Designing a minibinder for a Xanthocytophaga response regulator

The binder covers a patch where a helix of the target lies beside a strand and its neighbouring loops, a surface that mixes hydrophobic, polar and charged side chains. The target is a response regulator from Xanthocytophaga, possibly just one domain of it. Every structure and outcome here is computed, and none is measured.

Target sequence: MNSTEHIHILIAEDDDDDVFMLENSLREQFPHWRYTFFTNGQELLTYLSSKTTHANTFPGNNTEETSTIISLIILDINMPRKDGIQTVKEIRQLPAYAMVPVIGFSTTNSLLQVEEFIKQGGNSFMQKPDNYNDFHLLVGQLPLLISQASSADGSQS

Starting binder, 88 residues: SRKERLKEIMEELTKLNDKLSKAFDEHFPKLSPEVRRKAQPQMAIYEFIQDLATNNPDKIDDEELDRMEEIAVEMEELIEEIRKEASQ

In silico complex, binder last:
Amino acid sequence: MNSTEHIHILIAEDDDDDVFMLENSLREQFPHWRYTFFTNGQELLTYLSSKTTHANTFPGNNTEETSTIISLIILDINMPRKDGIQTVKEIRQLPAYAMVPVIGFSTTNSLLQVEEFIKQGGNSFMQKPDNYNDFHLLVGQLPLLISQASSADGSQS
Amino acid sequence: SRKERLKEIMEELTKLNDKLSKAFDEHFPKLSPEVRRKAQPQMAIYEFIQDLATNNPDKIDDEELDRMEEIAVEMEELIEEIRKEASQ
Repeated sequence: MNSTEHIHILIAEDDDDDVFMLENSLREQFPHWRYTFFTNGQELLTYLSSKTTHANTFPGNNTEETSTIISLIILDINMPRKDGIQTVKEIRQLPAYAMVPVIGFSTTNSLLQVEEFIKQGGNSFMQKPDNYNDFHLLVGQLPLLISQASSADGSQS
Repeated sequence: SRKERLKEIMEELTKLNDKLSKAFDEHFPKLSPEVRRKAQPQMAIYEFIQDLATNNPDKIDDEELDRMEEIAVEMEELIEEIRKEASQ
């Protein structure tokens, strides 16, 4: 019954097998969190934009996710239509989501790609596992990553 | 060899990241927004490099090692930039 803390994870991933493994592990370990999956970065950006516009224009209906906190965004940076690097750059141009932690998630080992993702506003990067056990371990670490992103925003006295 | 080269650069990057983190934390209120924007990404990039070197070292080729050496130079320059601002 401890549902006053709303955890909402957005995931942009176009590979159905990776979505299947990720979603199954998320729902098994954290069944009370909210998950919204997108097949590309543009769908995610459209969602974020419409959520901001919708929340601001309905002053009488403030219980419906009006104060919804996006706890974490997971982006596959090698998506075919709008890659994760461009997506994180655009997320950071939305003031309501300037501080939301964004984790890159890909099979790439390209240090150049990772550097660019971080420089454009990504917070961290994780190599995409190639088996379920490693997906499960990675998912198990998400609460710590979410908590660390919150403390990085902590202002000192 | 590539493994020896990786070991040497990782020892250097770790020392530089320790210096960068300490300087950043110690002098944060004095730092310009421009320097703050440079330092945090650099520490996040180091975290990826450390993870890659620890968990998947065979995926680091000579081009990646060349870039890591350039990153070390960038970290040294950033540490000096922080110290210069802190002394003003």

At the start, the binder's second helix lies against the target's Leu111, Val114, Glu115, Ile118, Phe125 and Gln127, while its third helix meets Leu111 and Glu115. Residues numbered above 100 are always the target's. Each round edits the working design, the best so far, and is compared with it.

Round 1. Q: Would Arg37→Lys with Asn56→Tyr be considered an affinity-maturing change? A: Yes, the pair is predicted to mature affinity. Binder position 37, in the second helix, has no steady target contact with either residue. In the following loop, Asn56 hydrogen-bonds to the target's Gln127, whereas Tyr56 packs against it. Binder Met68 also picks up a contact with Leu111 as Ile71 loses one. The broad ring is a plausible source of the gain, but neither edit is tested alone. Both enter the working design.

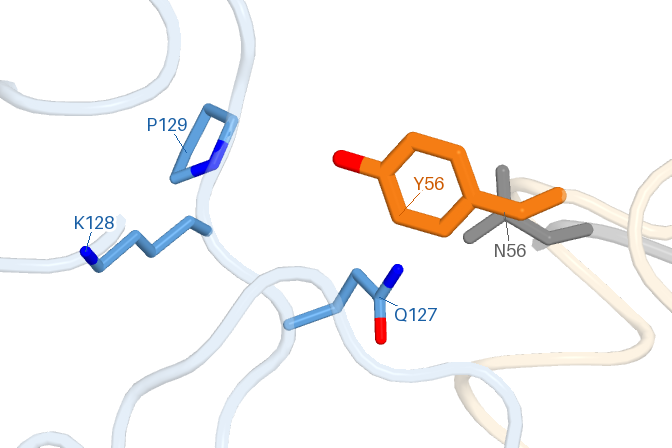
Asn56→Tyr near the target's Gln127, Lys128 and Pro129, with the old side chain gray, the new one orange and target residues blue. Each close-up shows one of several predicted models, with close polar atoms joined by dashes; some don't hold up in repeat predictions, and the text doesn't count them.

Round 2. Q: Can you tell me whether Leu52→Phe improves or worsens binding to the target? A: It improves predicted binding. Leu52, in the second helix, only grazes the target's Gln127, while Phe52 rests against it, probably because the larger, flat ring reaches further. Binder Ile71 regains Leu111, although Glu64 and Met68 stop packing there and Pro41 loses Ile118. Phe52 is kept.

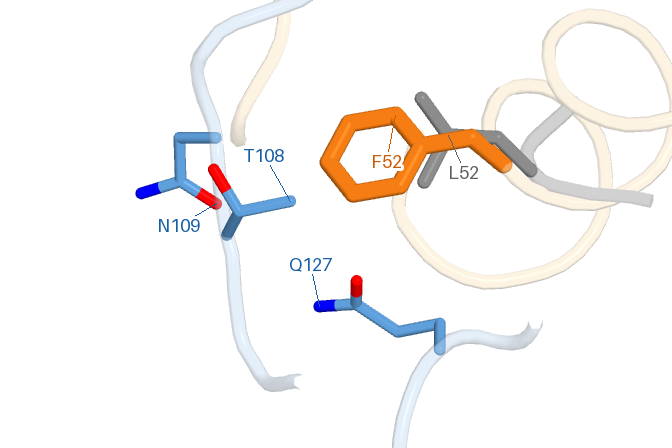
Leu52→Phe near the target's Thr108, Asn109 and Gln127.

Round 3. Q: Do Ala44→Leu and Ile71→Tyr together hurt or help binding? A: They hurt predicted binding badly. Ala44, in the second helix, sits against the target's Ile118, and Ile71, in the third, against Leu111 and Glu115. With both enlarged, the binder has no reliable placement. Crowding is a reasonable guess, though either edit could be responsible. Both are dropped.

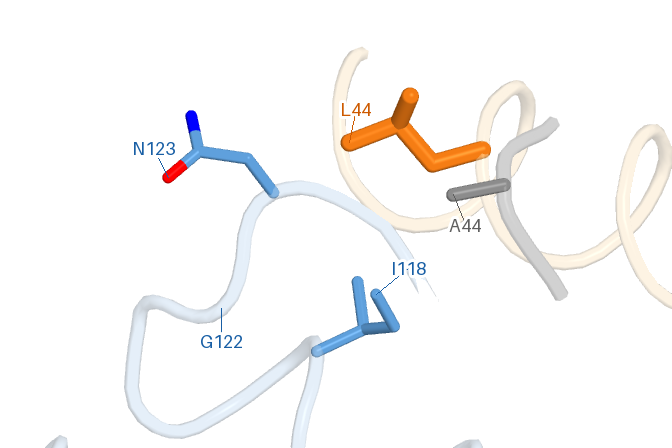
Ala44→Leu near the target's Ile118, Gly122 and Asn123.

Round 4. Q: Would Glu64→Asp count as affinity-maturing? A: No, it erodes predicted affinity. Glu64, in the third helix, hydrogen-bonds to the backbone of the target's Leu111. Asp64 keeps the charge but hardly touches that residue, presumably because it is one carbon too short. Glu64 stays.

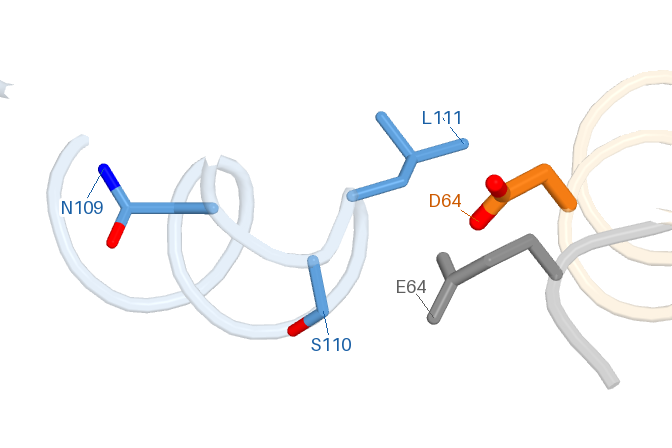
Glu64→Asp near the target's Asn109, Ser110 and Leu111.

Round 5. Q: Does Phe52→Gln improve or worsen binding? A: It worsens it in the prediction. Gln52 forms a hydrogen bond to the target's Gln127 in place of the ring's packing. That bond apparently does not repay the lost surface contact, so Phe52 stays.

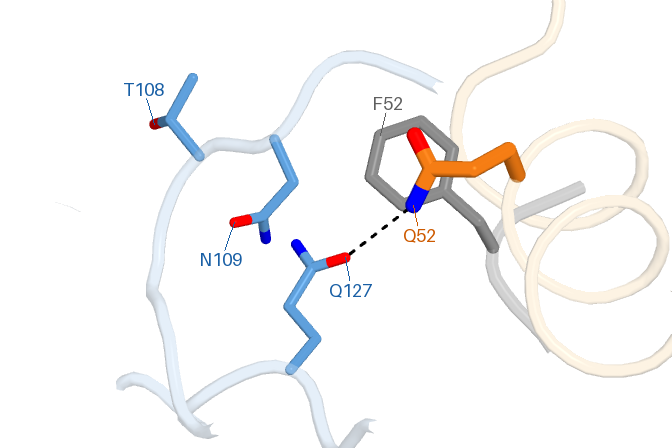
Phe52→Gln near the target's Thr108, Asn109 and Gln127.

Round 6. Q: Does Ala44→Thr with Met68→Glu hurt or help binding? A: The pair is predicted to hurt it severely. Ala44 lies against the target's Ile118, and Met68, in the third helix, brushes Leu111. After the edits, the bound position is uncertain. A branched threonine may fit poorly, or a charge may be unwelcome beside leucine, and this round cannot separate the two. Neither is kept.

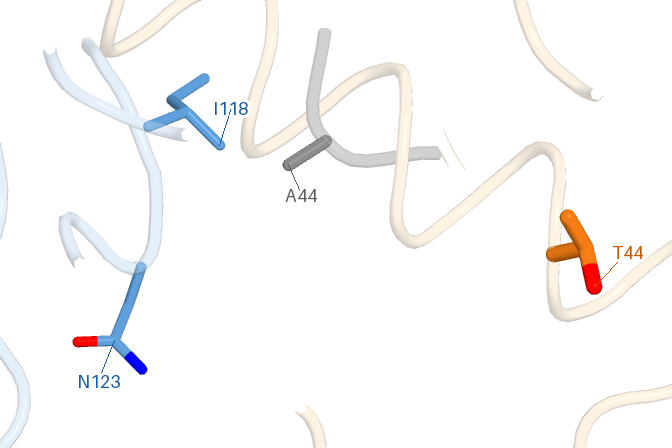
Ala44→Thr near the target's Ile118 and Asn123, with the variant laid onto the earlier design's pose.

Round 7. Q: Would Gln42→Arg be considered affinity-maturing? A: No, computed affinity falls sharply. Neither residue at this second-helix position holds a steady contact with the target. Elsewhere, binder Phe52 loses Gln127, and Phe28 gains contacts with Ser155 and Gln156 at the target's tail. This suggests a shifted binder, but the contacts do not explain why. Gln42 stays.

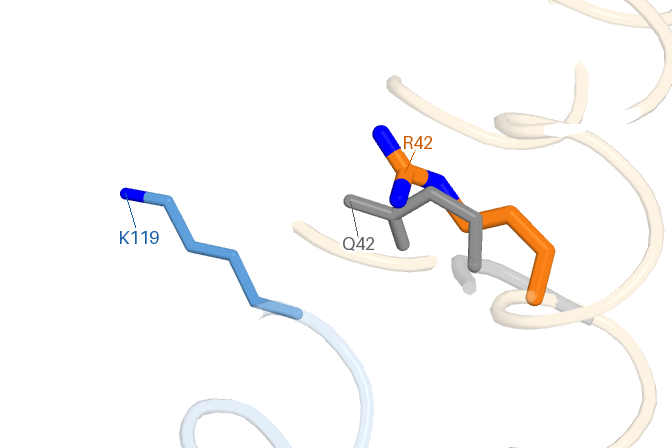
Gln42→Arg near the target's Lys119.

Round 8. Q: Can you tell whether Phe48→Asp with Glu64→Asp improves or worsens binding? A: Predicted binding worsens greatly. Phe48, in the second helix, nestles among the target's Leu111, Val114 and Phe125, and Glu64 bonds to the Leu111 backbone. The variant finds no dependable pose. Asp64 alone costs less in round 4, so placing a charge in that hydrophobic cluster probably adds to the damage. Both edits are discarded.

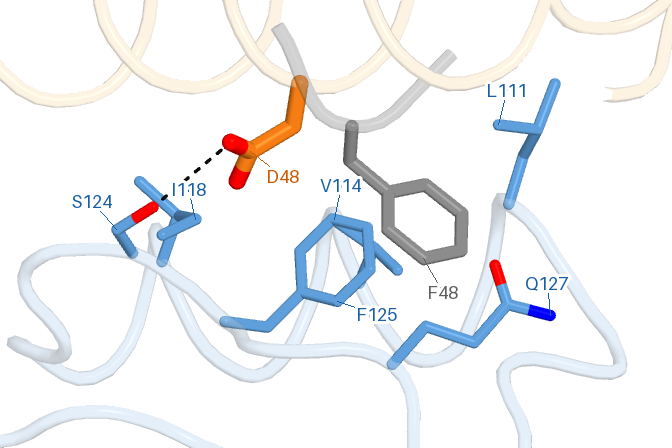
Phe48→Asp near the target's Leu111, Val114, Ile118, Phe125 and Gln127.

Round 9. Q: Does Tyr56→Lys hurt or help binding? A: Neither, by prediction. Lys56 lies against the target's Gln127 as the tyrosine does, and binder Phe48 gains a contact there too. Lysine's long carbon chain seems able to stand in for the ring at this loop position. With no clear gain, Tyr56 stays.

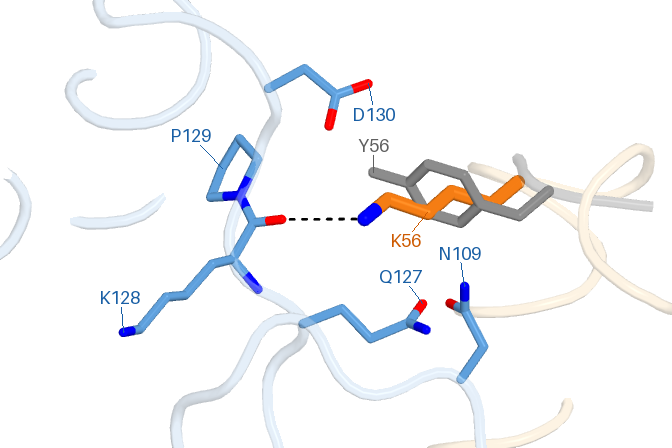
Tyr56→Lys near the target's Asn109, Gln127, Lys128, Pro129 and Asp130.

Round 10. Q: Would Pro41→Asp be an affinity-maturing change? A: Yes, modelled affinity rises. Pro41, in the second helix, only skims the target's Ile118 and Lys119, whereas Asp41 packs against Ile118. Removing proline may let the helix settle closer. The nearby positive Lys119 might also suit an acid, though no salt bridge appears. Asp41 joins the working design.

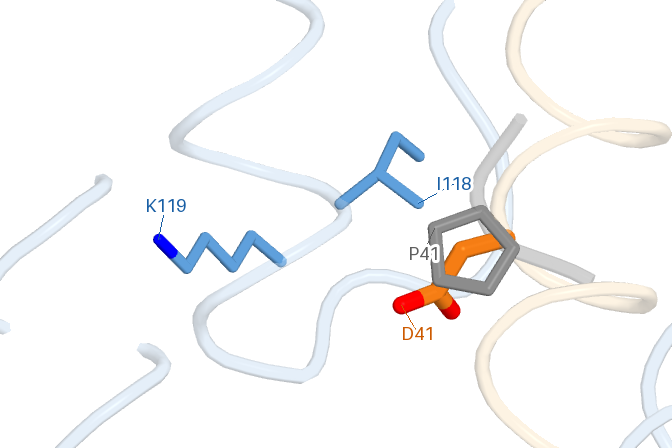
Pro41→Asp near the target's Ile118 and Lys119.

Round 11. Q: Does Arg83→Tyr improve or worsen binding? A: Neither; the prediction looks neutral. Position 83 lies late in the third helix, away from the target, and neither side chain makes a lasting contact. Arg83 stays.

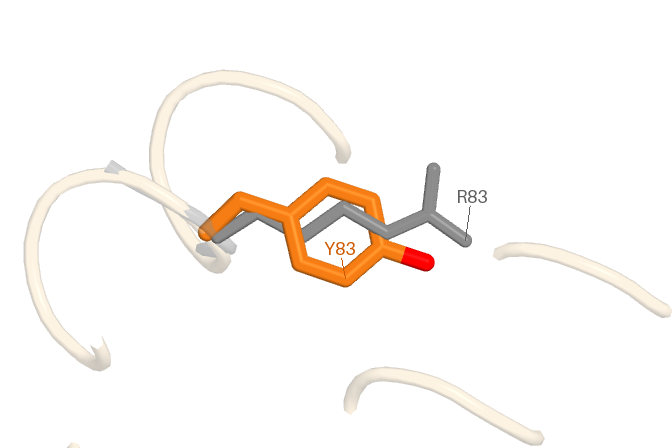
Arg83→Tyr, with no target residue close enough to be drawn.

Round 12. Q: Do Phe28→Leu and Phe52→Arg together hurt or help binding? A: Neither, as predicted binding is about the same. In the first helix, Phe28 just brushes the target's Gly154, and Leu28 makes no steady contact. Arg52 swaps packing on Gln127 for a hydrogen bond, while binder Glu64 loses its bond to the Leu111 backbone. Arginine's long chain and flat tip may replace a ring better than glutamine does, but the paired edit leaves this uncertain. Neither is kept.

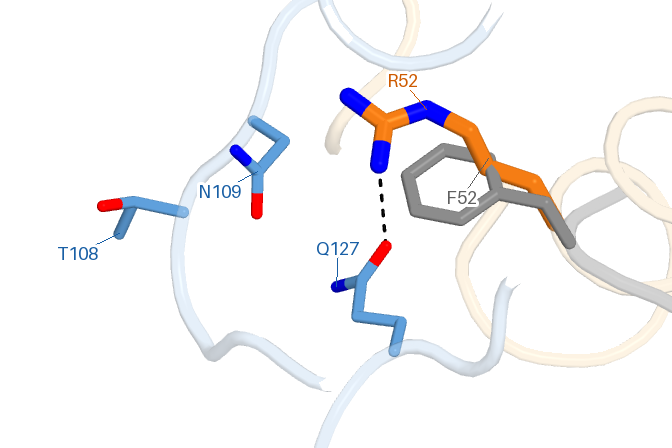
Phe52→Arg near the target's Thr108, Asn109 and Gln127.

Round 13. Q: Would Gln40→Trp with Ile71→Asp mature affinity? A: No, the pair erodes predicted affinity. Position 40, in the second helix, only grazes the target's tail, at Asp153 before and at Ser155 and Gln156 after. Asp71 gives up isoleucine's packing on Leu111 and Glu115 and puts a negative charge near Glu115. Binder Glu74 is no longer close to Glu115, but Arg67 nears the like-charged Lys119, and Met68 meets Leu111. Lost packing and repulsion are likely causes, though Trp40 may contribute. Both edits are dropped.

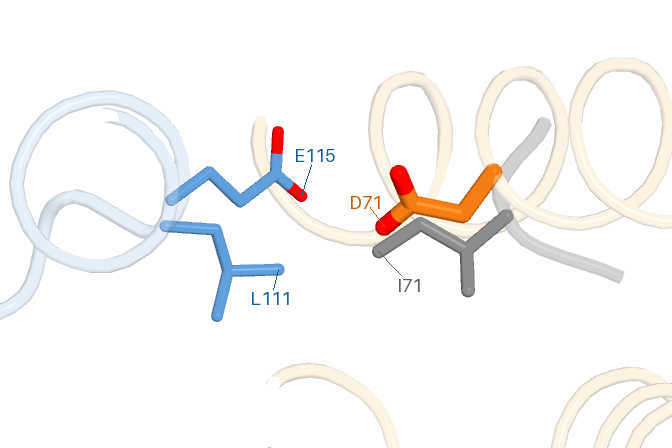
Ile71→Asp near the target's Leu111 and Glu115.

Round 14. Q: Can you tell whether Lys37→Gln improves or worsens binding? A: Neither; it is computed to be neutral. Lys37 makes only glancing contact with the target's Ile118 and Lys119, and Gln37 has no steady contact, so little seems to be at stake. Lys37 stays.

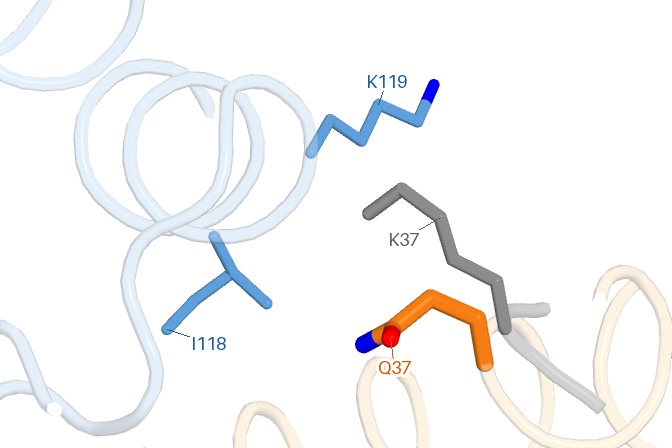
Lys37→Gln near the target's Ile118 and Lys119.

Round 15. Q: Does Phe48→Leu hurt or help binding? A: It hurts predicted binding heavily. Phe48 touches the target's Leu111, Val114 and Phe125 at once, and with Leu48 the binder cannot be placed with confidence. Leucine is also hydrophobic, so the site seems to need the ring's size and shape as well. Phe48 stays.

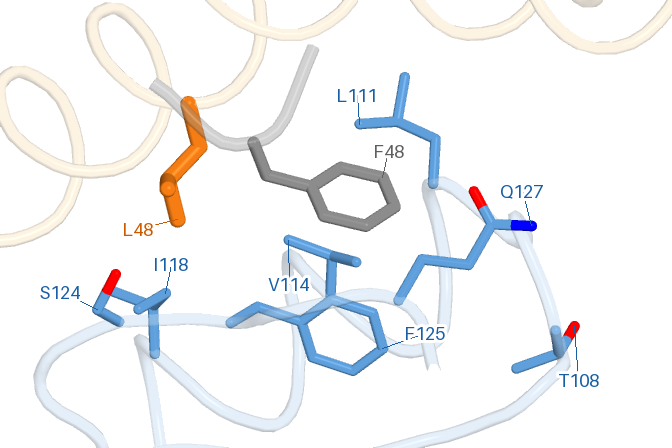
Phe48→Leu near the target's Leu111, Val114, Ile118, Phe125 and Gln127.

Round 16. Q: Would Glu64→Asp be affinity-maturing now that Asp41 is present? A: No, predicted affinity drops again. Glu64 here both packs against the target's Leu111 and bonds to its backbone, while Asp64 scarcely reaches it. Length again appears to matter, and Glu64 stays.

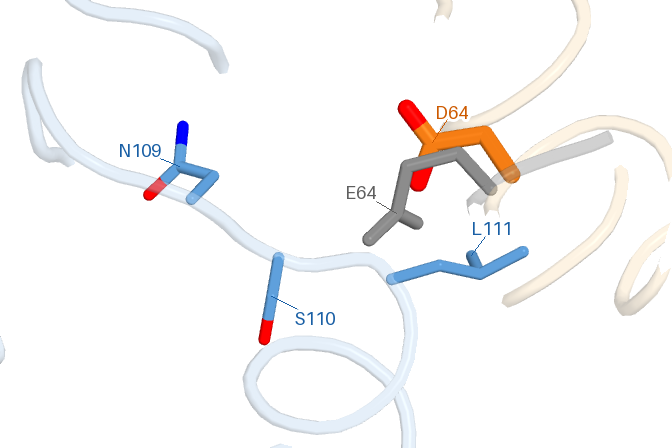
Glu64→Asp near the target's Asn109, Ser110 and Leu111.

Round 17. Q: Does Phe28→Gln with Lys37→Glu improve or worsen binding? A: Neither; predicted binding stays level. Phe28 loses its faint touch on the target's Gly154, and Lys37 its touch on Ile118 and Lys119. Even reversing the charge at 37 brings no steady contact, suggesting that both positions are peripheral. Neither edit is kept.

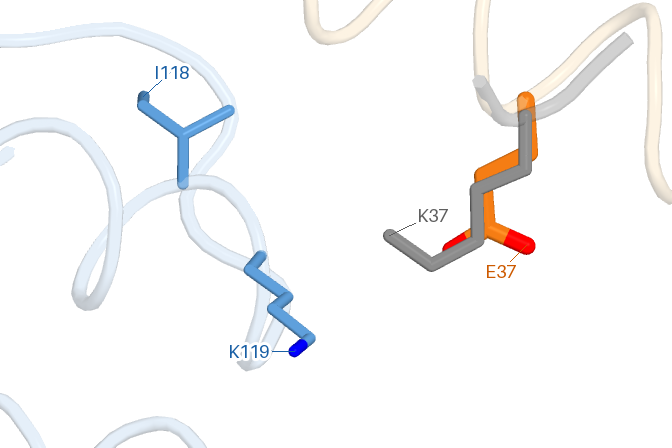
Lys37→Glu near the target's Ile118 and Lys119.

The best design overall is the one from round 10, carrying Arg37→Lys, Pro41→Asp, Leu52→Phe and Asn56→Tyr. Its interface is modelled with confidence, and it is predicted to bind far better than the start.

Final binder: SRKERLKEIMEELTKLNDKLSKAFDEHFPKLSPEVRKKAQDQMAIYEFIQDFATNYPDKIDDEELDRMEEIAVEMEELIEEIRKEASQ

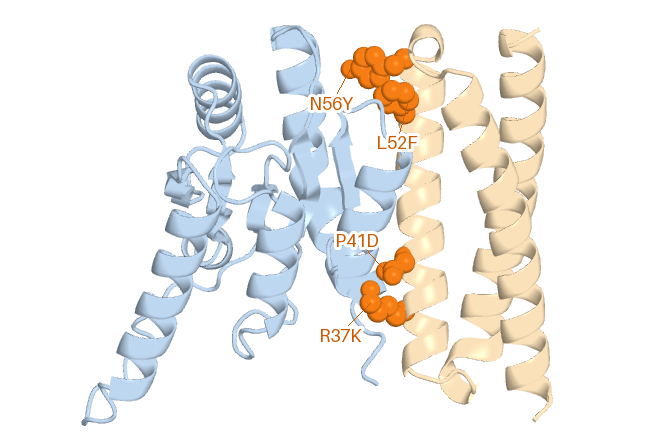
The whole final complex, with the target pale blue, the binder pale orange and side chains that differ from the start as orange spheres.

For this target, the predictions favor a hydrophobic centre built on binder Phe48, which meets Leu111, Val114 and Phe125, flanked by Ile45 on Glu115 and Ile118 and by Ile49 on Leu111. At the target's Ile118, they favor Asp over Pro at 41 and keeping the small Ala44, though its replacements are tested only in pairs. At Gln127, they favor broad or long side chains: Phe at 52, possibly Arg, and Tyr or Lys at 56. On the third helix, Glu64 supplies the reach to the Leu111 backbone, Ile71 covers Leu111 and Glu115, and Arg67 packs on Leu111 and Leu112 while forming a salt bridge with Glu115.

The predictions argue against shrinking Phe48 or Glu64, against Gln at 52 and Arg at 42, and, less certainly, against an acid at 71 beside the target's Glu115. Binder positions 28, 37 and 83 appear tolerant of the edits tried but offer no clear gain.